# Fitting a minibinder to a DUF4313 protein

A tryptophan sits on one of the strands of this target, a DUF4313 domain-containing protein from Eubacteriales. Its broad indole ring shares a binding site with a proline, several alanines and glutamates, and a loop with backbone available for hydrogen bonds.

Target sequence: MALLEVRTEWAVYKDCFLQVARYQADNSRAIEIWNNEEGPIARITVYIAGSGLAEDETVIDTNNCPWAMELIKQHGFGQATGRMVRSGYCTYPVVKLDIEKIGEYLEVA

The starting minibinder, 63 residues long: MTKKEKAIELLEEIYKLVKDNPKAERIYNFIKKNMFSGGDDSDKGFPYESFERIIKFLLKKLK

All structures and binding outcomes described here were computed, not measured.

In the starting model, R53, I54 and F57 on the binder's third helix gathered around that tryptophan, W34. The binder's second helix ran along target residues E37 to R43, with F30 lying against the target's P40, I41 and A42. The loop between these helices reached the target's Y23, Q24 and A25.

A script chose the mutations. Each candidate was made from the best design so far, called the parent, and compared with it.

## Candidate 1: K23→R and P47→I

K23→R with P47→I had no appreciable effect on predicted binding. In helix 2, the lysine's salt bridge to target E37 gave way to an arginine that paired with E38 and hydrogen-bonded to the E37 backbone. In the loop, isoleucine kept the proline's contacts with target Y23 and R43 and exchanged A30 for A21.

Nearby, binder G45 gained a hydrogen bond to target R43, while binder K44 lost its backbone bonds to the target. Gains and losses may have cancelled, and the parent stayed.

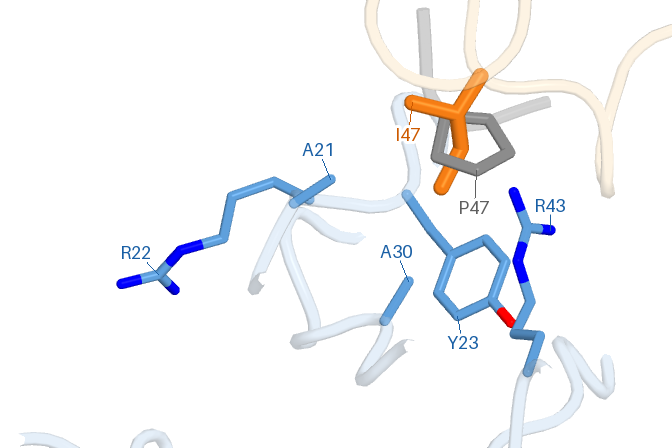
P47→I, with the old side chain in gray, the new one in orange, and target residues including A21, Y23, A30 and R43 in blue. These views use one predicted model apiece and draw its polar contacts as dashes; a bond that most other predictions lack is treated as absent in the text.

## Candidate 2: K23→R, R26→E and F57→V

The model suggested that K23→R, R26→E and F57→V left affinity far lower than before, and it could not place the binder reliably. In the parent, R26 on helix 2 formed a salt bridge with target E38 and hydrogen bonds to the backbone of E38 and P40. Glutamate cannot donate those bonds and would bring like charges together. Valine, meanwhile, lacks the ring that F57 laid over target W34, E38 and G39. Either loss could have mattered.

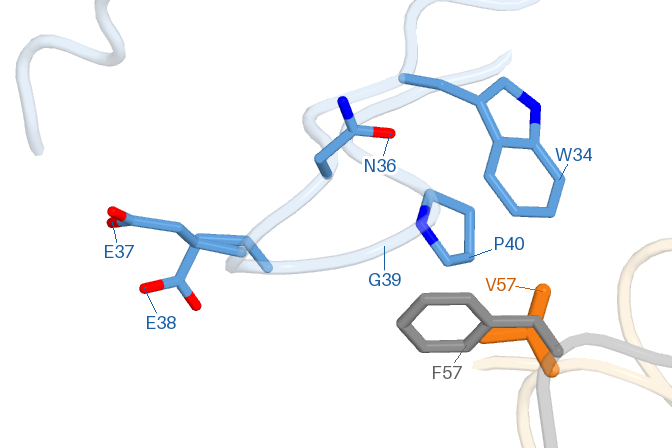
F57→V beside target W34, E38, G39 and P40.

## Candidate 3: R53→K and F57→M

Computationally, the binder carrying R53→K and F57→M bound much less favorably than the parent. Binder R53 had rested against target Q19 and W34 while hydrogen-bonding to Q19 and the V20 backbone. Lysine keeps the charge but lacks arginine's flat, branched tip, and methionine keeps phenylalanine's hydrophobicity without its ring. No dependable complex emerged, hinting that shape matters around the tryptophan.

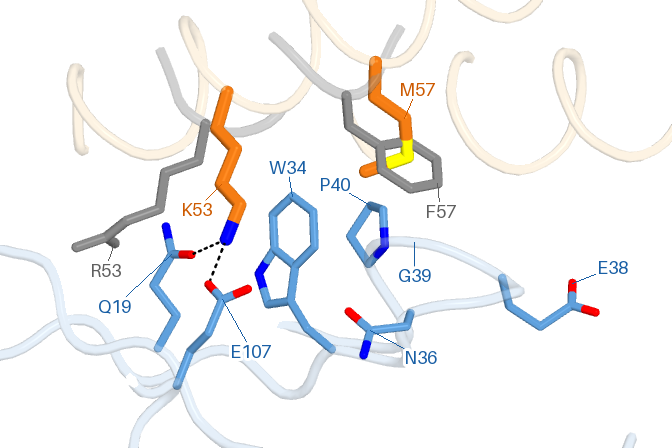
R53→K and F57→M near target Q19, W34, E38 and G39.

## Candidate 4: G45→F and F57→Y

G45→F with F57→Y weakened predicted binding, and the binder's placement became uncertain. Its loop residue G45 had only grazed target Y23 and Y47, but glycine allows backbone turns that phenylalanine resists. Tyrosine at binder position 57 added a hydroxyl that may have been hard to accommodate near target W34 and G39. The two effects could not be separated.

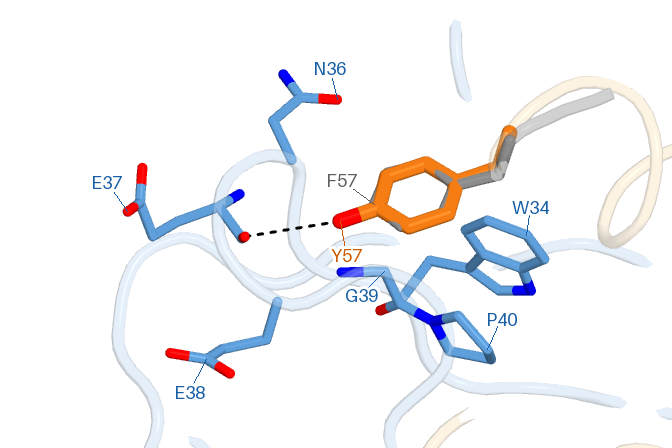
F57→Y with target W34 and the stretch from N36 to P40.

## Candidate 5: M35→Q, K44→D and I54→T

According to the model, M35→Q, K44→D and I54→T left affinity about where it was. Binder position 35, in helix 2, still only brushed target R43. D44 kept the lysine's bonds to target Q24 and A25, plausibly because they ran from backbone to backbone, and added contact with target Y47. The smaller T54 held on to target W34 but lost P40. None of these mutations was adopted here.

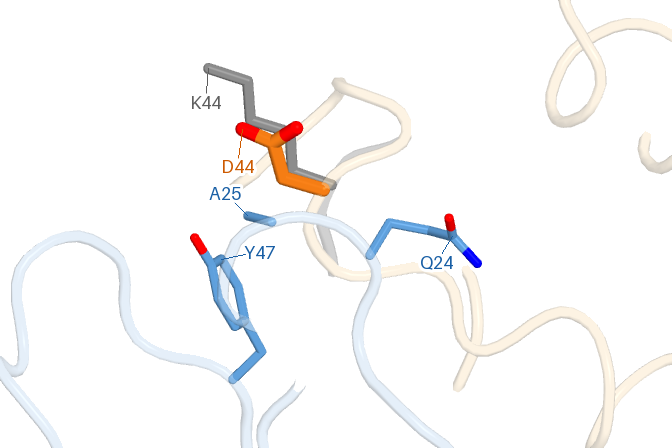
K44→D alongside target Q24, A25 and Y47.

## Candidate 6: K44→D and E49→D

In the calculations, the binder with K44→D and E49→D bound comparably to the parent. D44 retained the backbone bond to target A25 but not the one to Q24. In helix 3, the shortened D49 still touched target A21 and gained a hydrogen bond to the R22 backbone. It looked like an even trade, and the parent was unchanged.

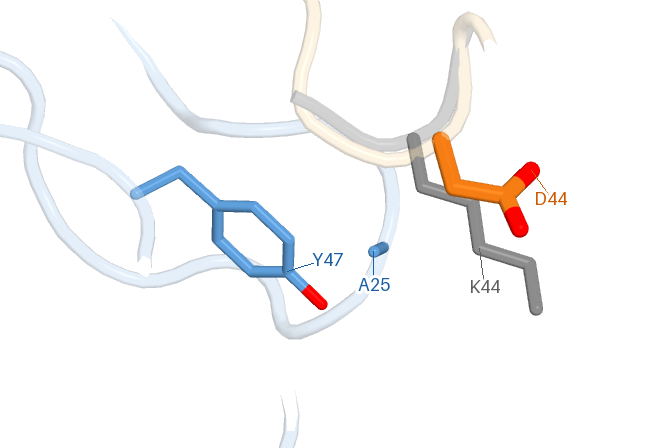
K44→D next to target A25 and Y47.

## Candidate 7: N34→S and Y48→Q

N34→S and Y48→Q made little difference to predicted binding. Binder N34, on helix 2, had leaned on target R43 and bonded to it through the backbone, and serine also made a hydrogen bond there. On helix 3, glutamine replaced the tyrosine's packing against target Q24 with a hydrogen bond, though binder K44 lost its own bond to that residue. Both mutated positions kept their partners, which may explain the tie.

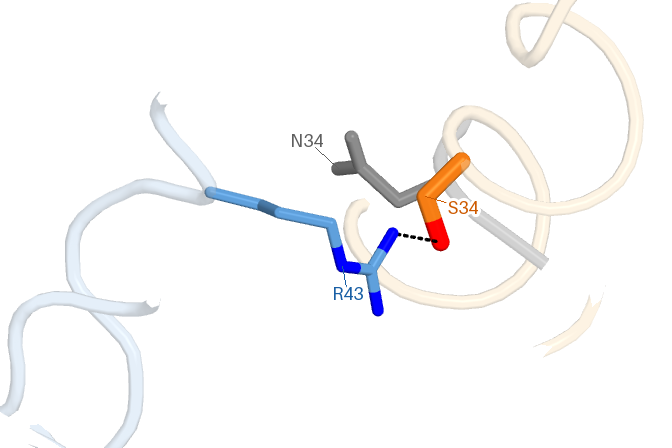
N34→S facing target R43.

## Candidate 8: G38→D and L58→I

The model put affinity higher than before with G38→D and L58→I. The binder's loop glycine had skimmed target Y47, whereas aspartate made no lasting contact. Position 58, in helix 3, had no steady partner on the target before or after. The contacts do not explain the gain, though an effect on the binder's own fold is possible. This candidate became the parent.

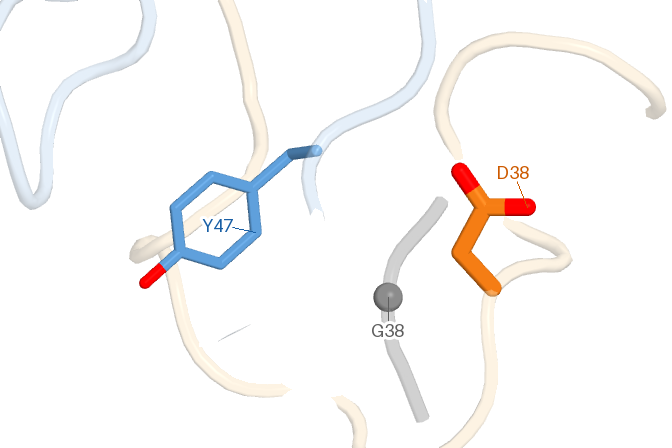
G38→D shown with target Y47.

## Candidate 9: M35→Q, Y48→Q and R53→H

As computed, the binder carrying M35→Q, Y48→Q and R53→H compared very poorly with its new parent, and it had no reliable position on the target. Both glutamines had appeared in neutral candidates, so suspicion fell on the histidine, without proof. Shorter than arginine and mostly uncharged, it would probably struggle to reach target Q19 and the V20 backbone while also covering W34.

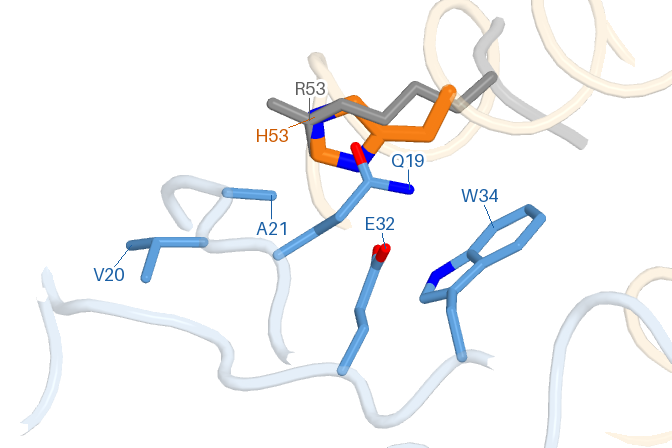
R53→H among target Q19, V20, E32 and W34.

## Candidate 10: K44→D and Y48→L

K44→D with Y48→L was predicted to weaken binding. D44 reproduced the parent's contacts with target Q24, A25 and Y47, while leucine only just reached Q24, where the tyrosine ring had rested. Binder K61 gained a hydrogen bond to the backbone of target N36. Reduced packing may have contributed in this setting, but the cause was not isolated.

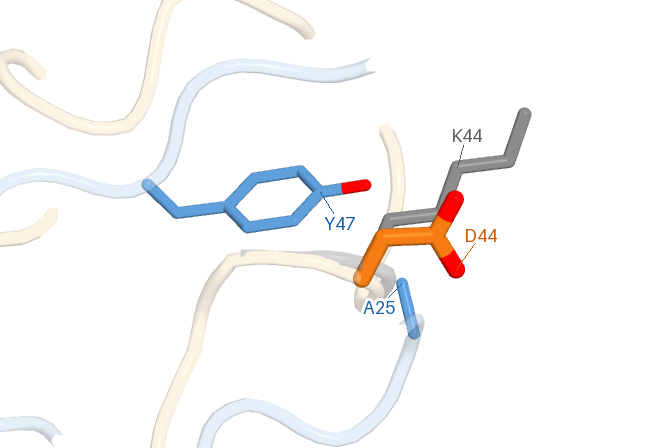
K44→D near target A25 and Y47.

## Candidate 11: E9→L and Y48→L

The model suggested that E9→L and Y48→L left affinity lower than the parent's. Binder position 9, on helix 1, had no stable target contact in either form. L48 no longer held target Q24, and binder K44 lost touch with target Y47. This candidate shared Y48→L with the previous one, but each had a second mutation that could have played a part.

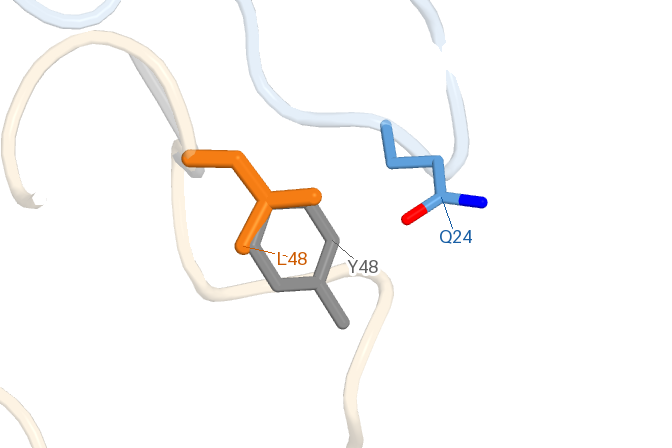
Y48→L opposite target Q24.

## Candidate 12: S37→Y and K44→D

Computationally, the binder with the loop mutations S37→Y and K44→D bound more favorably than the parent. Neither serine nor tyrosine at position 37 engaged the target consistently, and D44 met target Q24, A25 and Y47 just as lysine had. The contacts therefore offered no explanation. Both mutations were carried forward in the new parent.

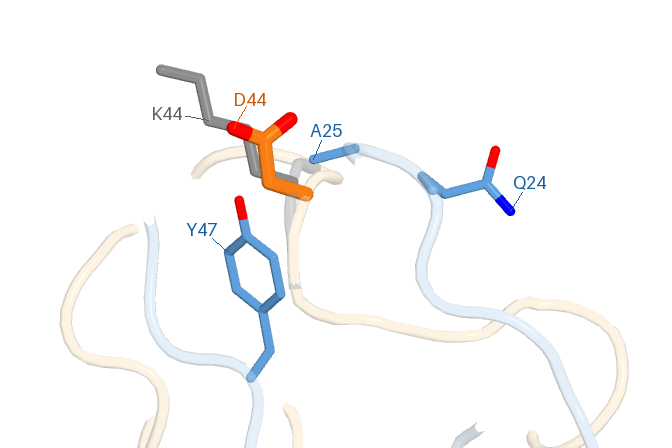
K44→D with the target loop residues Q24, A25 and Y47.

## Candidate 13: G45→E and R53→L

G45→E with R53→L sharply weakened predicted binding, leaving no trustworthy model of the complex. Leucine could offer hydrophobic surface to target W34, but its side chain cannot make arginine's hydrogen bond to the V20 backbone. Glutamate also added bulk and charge where the binder's glycine had lightly touched target Y23, R43 and Y47. Either change might have unsettled the fit.

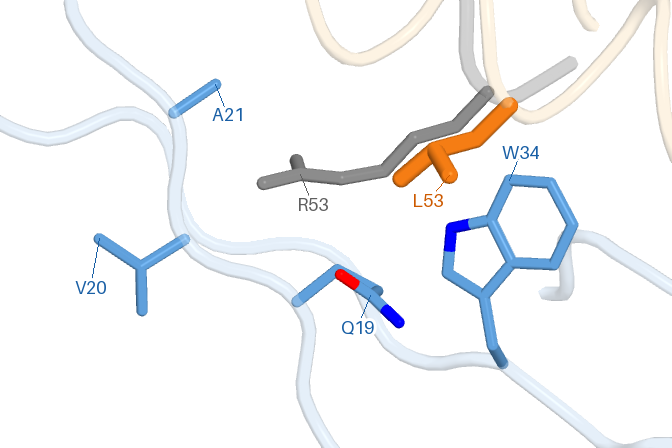
R53→L beside target Q19, V20, A21 and W34.

## Candidate 14: F46→A and Y48→R

Modelled affinity ended up far lower with F46→A and Y48→R. Binder R48 still lay against target Q24 and added a backbone bond with R22, and binder E49 and K61 also gained polar contacts. However, binder K23 lost a salt bridge to target E38, and binder D44 lost its hold on target Q24 and Y47.

F46 had made only glancing contact with the target. Its ring may instead have supported the binder's loop, something alanine would do poorly.

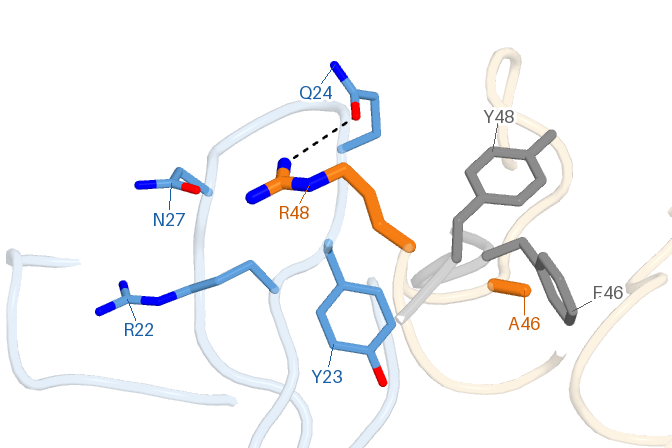
F46→A and Y48→R near target R22, Y23 and Q24.

## Candidate 15: Y48→L and R53→Q

In the calculations, the binder carrying Y48→L and R53→Q bound far less favorably than the parent, with no convincing docked arrangement. Leucine removed the ring that had met target Q24. Glutamine can donate hydrogen bonds, but it is neutral and shorter than arginine, so it may have been unable to span target Q19, V20 and W34.

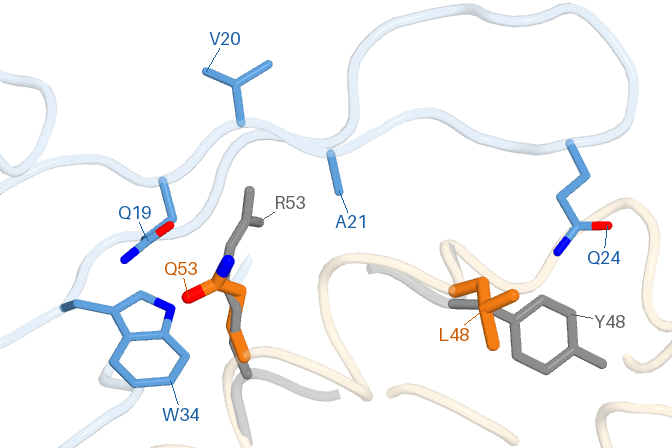
Y48→L and R53→Q with target Q19, V20, Q24 and W34.

## Candidate 16: Y37→T, G45→Y and R53→H

Y37→T, G45→Y and R53→H greatly weakened binding in the prediction, and the binder's location was again in doubt. Its Y37 had no regular target contact to lose. The other mutations repeated an earlier pairing: a large side chain replaced the loop glycine near target Y23, and the arginine beside target W34 was removed. These seemed the likelier causes.

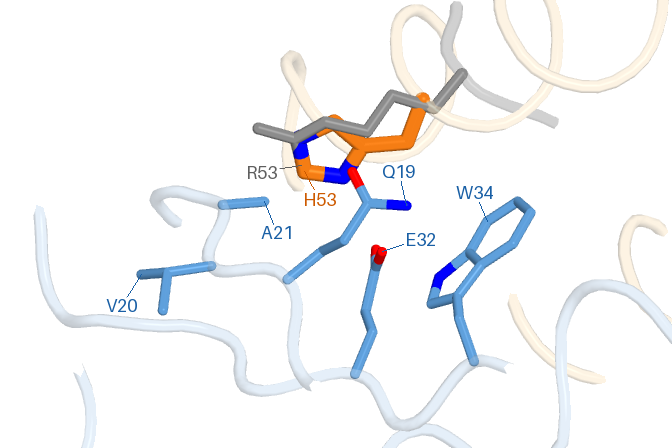
R53→H shown against target Q19, V20, A21, E32 and W34.

## Candidate 17: I8→K, M35→I and Y48→L

The model suggested that I8→K, M35→I and Y48→L left affinity far higher than before. Binder position 8, in helix 1, made no sustained target contact either way. I35 brushed target E32, where methionine had lacked a steady partner, and L48 touched target Q24 more lightly than tyrosine had. The backbone of binder F46 gained a hydrogen bond to Q24, while binder K23 and P47 lost contacts with target E38 and A30, respectively.

These small shifts do not account for so large a gain. Since Y48→L had also appeared in weaker candidates, its effect may depend on its neighbors, or the other mutations may have outweighed it. All three passed into the new parent.

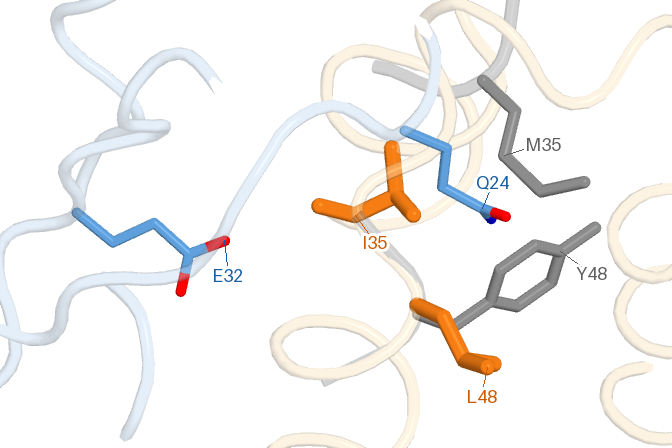
M35→I and Y48→L with target E32 and Q24.

## Candidate 18: N34→G, L48→P and E49→N

Computationally, the binder with N34→G, L48→P and E49→N fared much worse than the parent, and its binding mode was unresolved. Glycine removed the side chain that had rested on target R43. Binder L48 and E49 had only faint contacts, with target Q24 and with A21 and R22. Glycine, proline and asparagine generally favor helices less than the residues they replaced, so helices 2 and 3 may have been disturbed.

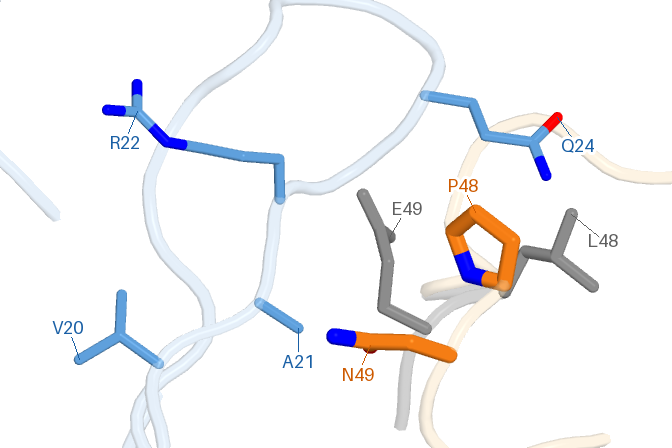
L48→P and E49→N near target A21, R22 and Q24.

## The resulting design

Candidate 17 was the best overall, with a confidently modelled interface and far better predicted binding than the start. It carried I8→K, M35→I, S37→Y, G38→D, K44→D, Y48→L and L58→I.

Its sequence: MTKKEKAKELLEEIYKLVKDNPKAERIYNFIKKNIFYDGDDSDDGFPLESFERIIKFILKKLK

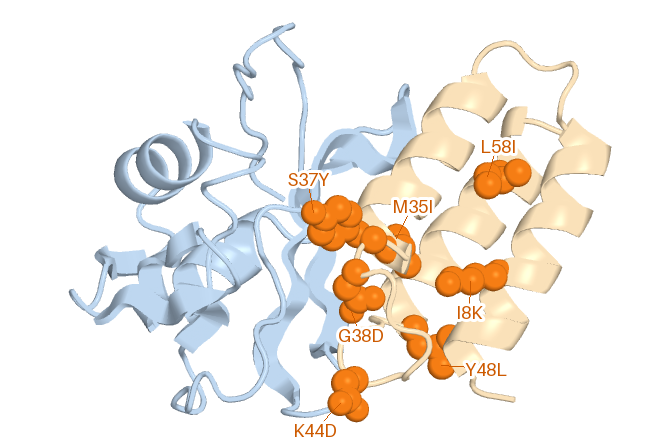
The whole final complex, with the target in pale blue, the binder in pale orange, and side chains that differ from the start as orange spheres.

## What this target wants from a binder

Around target W34, the predictions favor arginine at binder position 53, long enough to bond to the target's V20 backbone, and phenylalanine at 57, lying across target W34, E38 and G39. Every candidate that replaced either did worse, even with conservative substitutions, although neither was mutated alone. Binder I54 completes this patch, and threonine was tolerated there in one combination.

Along helix 2, the favored designs offer a positive R26 to target E38, an aromatic F30 to target P40 through A42, and a small polar residue at 34 to target R43. From helix 3, S50 supplies a hydrogen bond to target E32. The binder's loop holds target Q24 and A25 through backbone atoms at positions 44 and 46, and position 44 accepted either charge.

The predictions argue against an acidic residue at binder position 26, larger side chains in place of G45, trimming F46, and poor helix formers at the interface, though each warning comes from combined mutations. The predicted gains came from candidates that kept the central contacts and changed residues at the edge of the interface or away from it.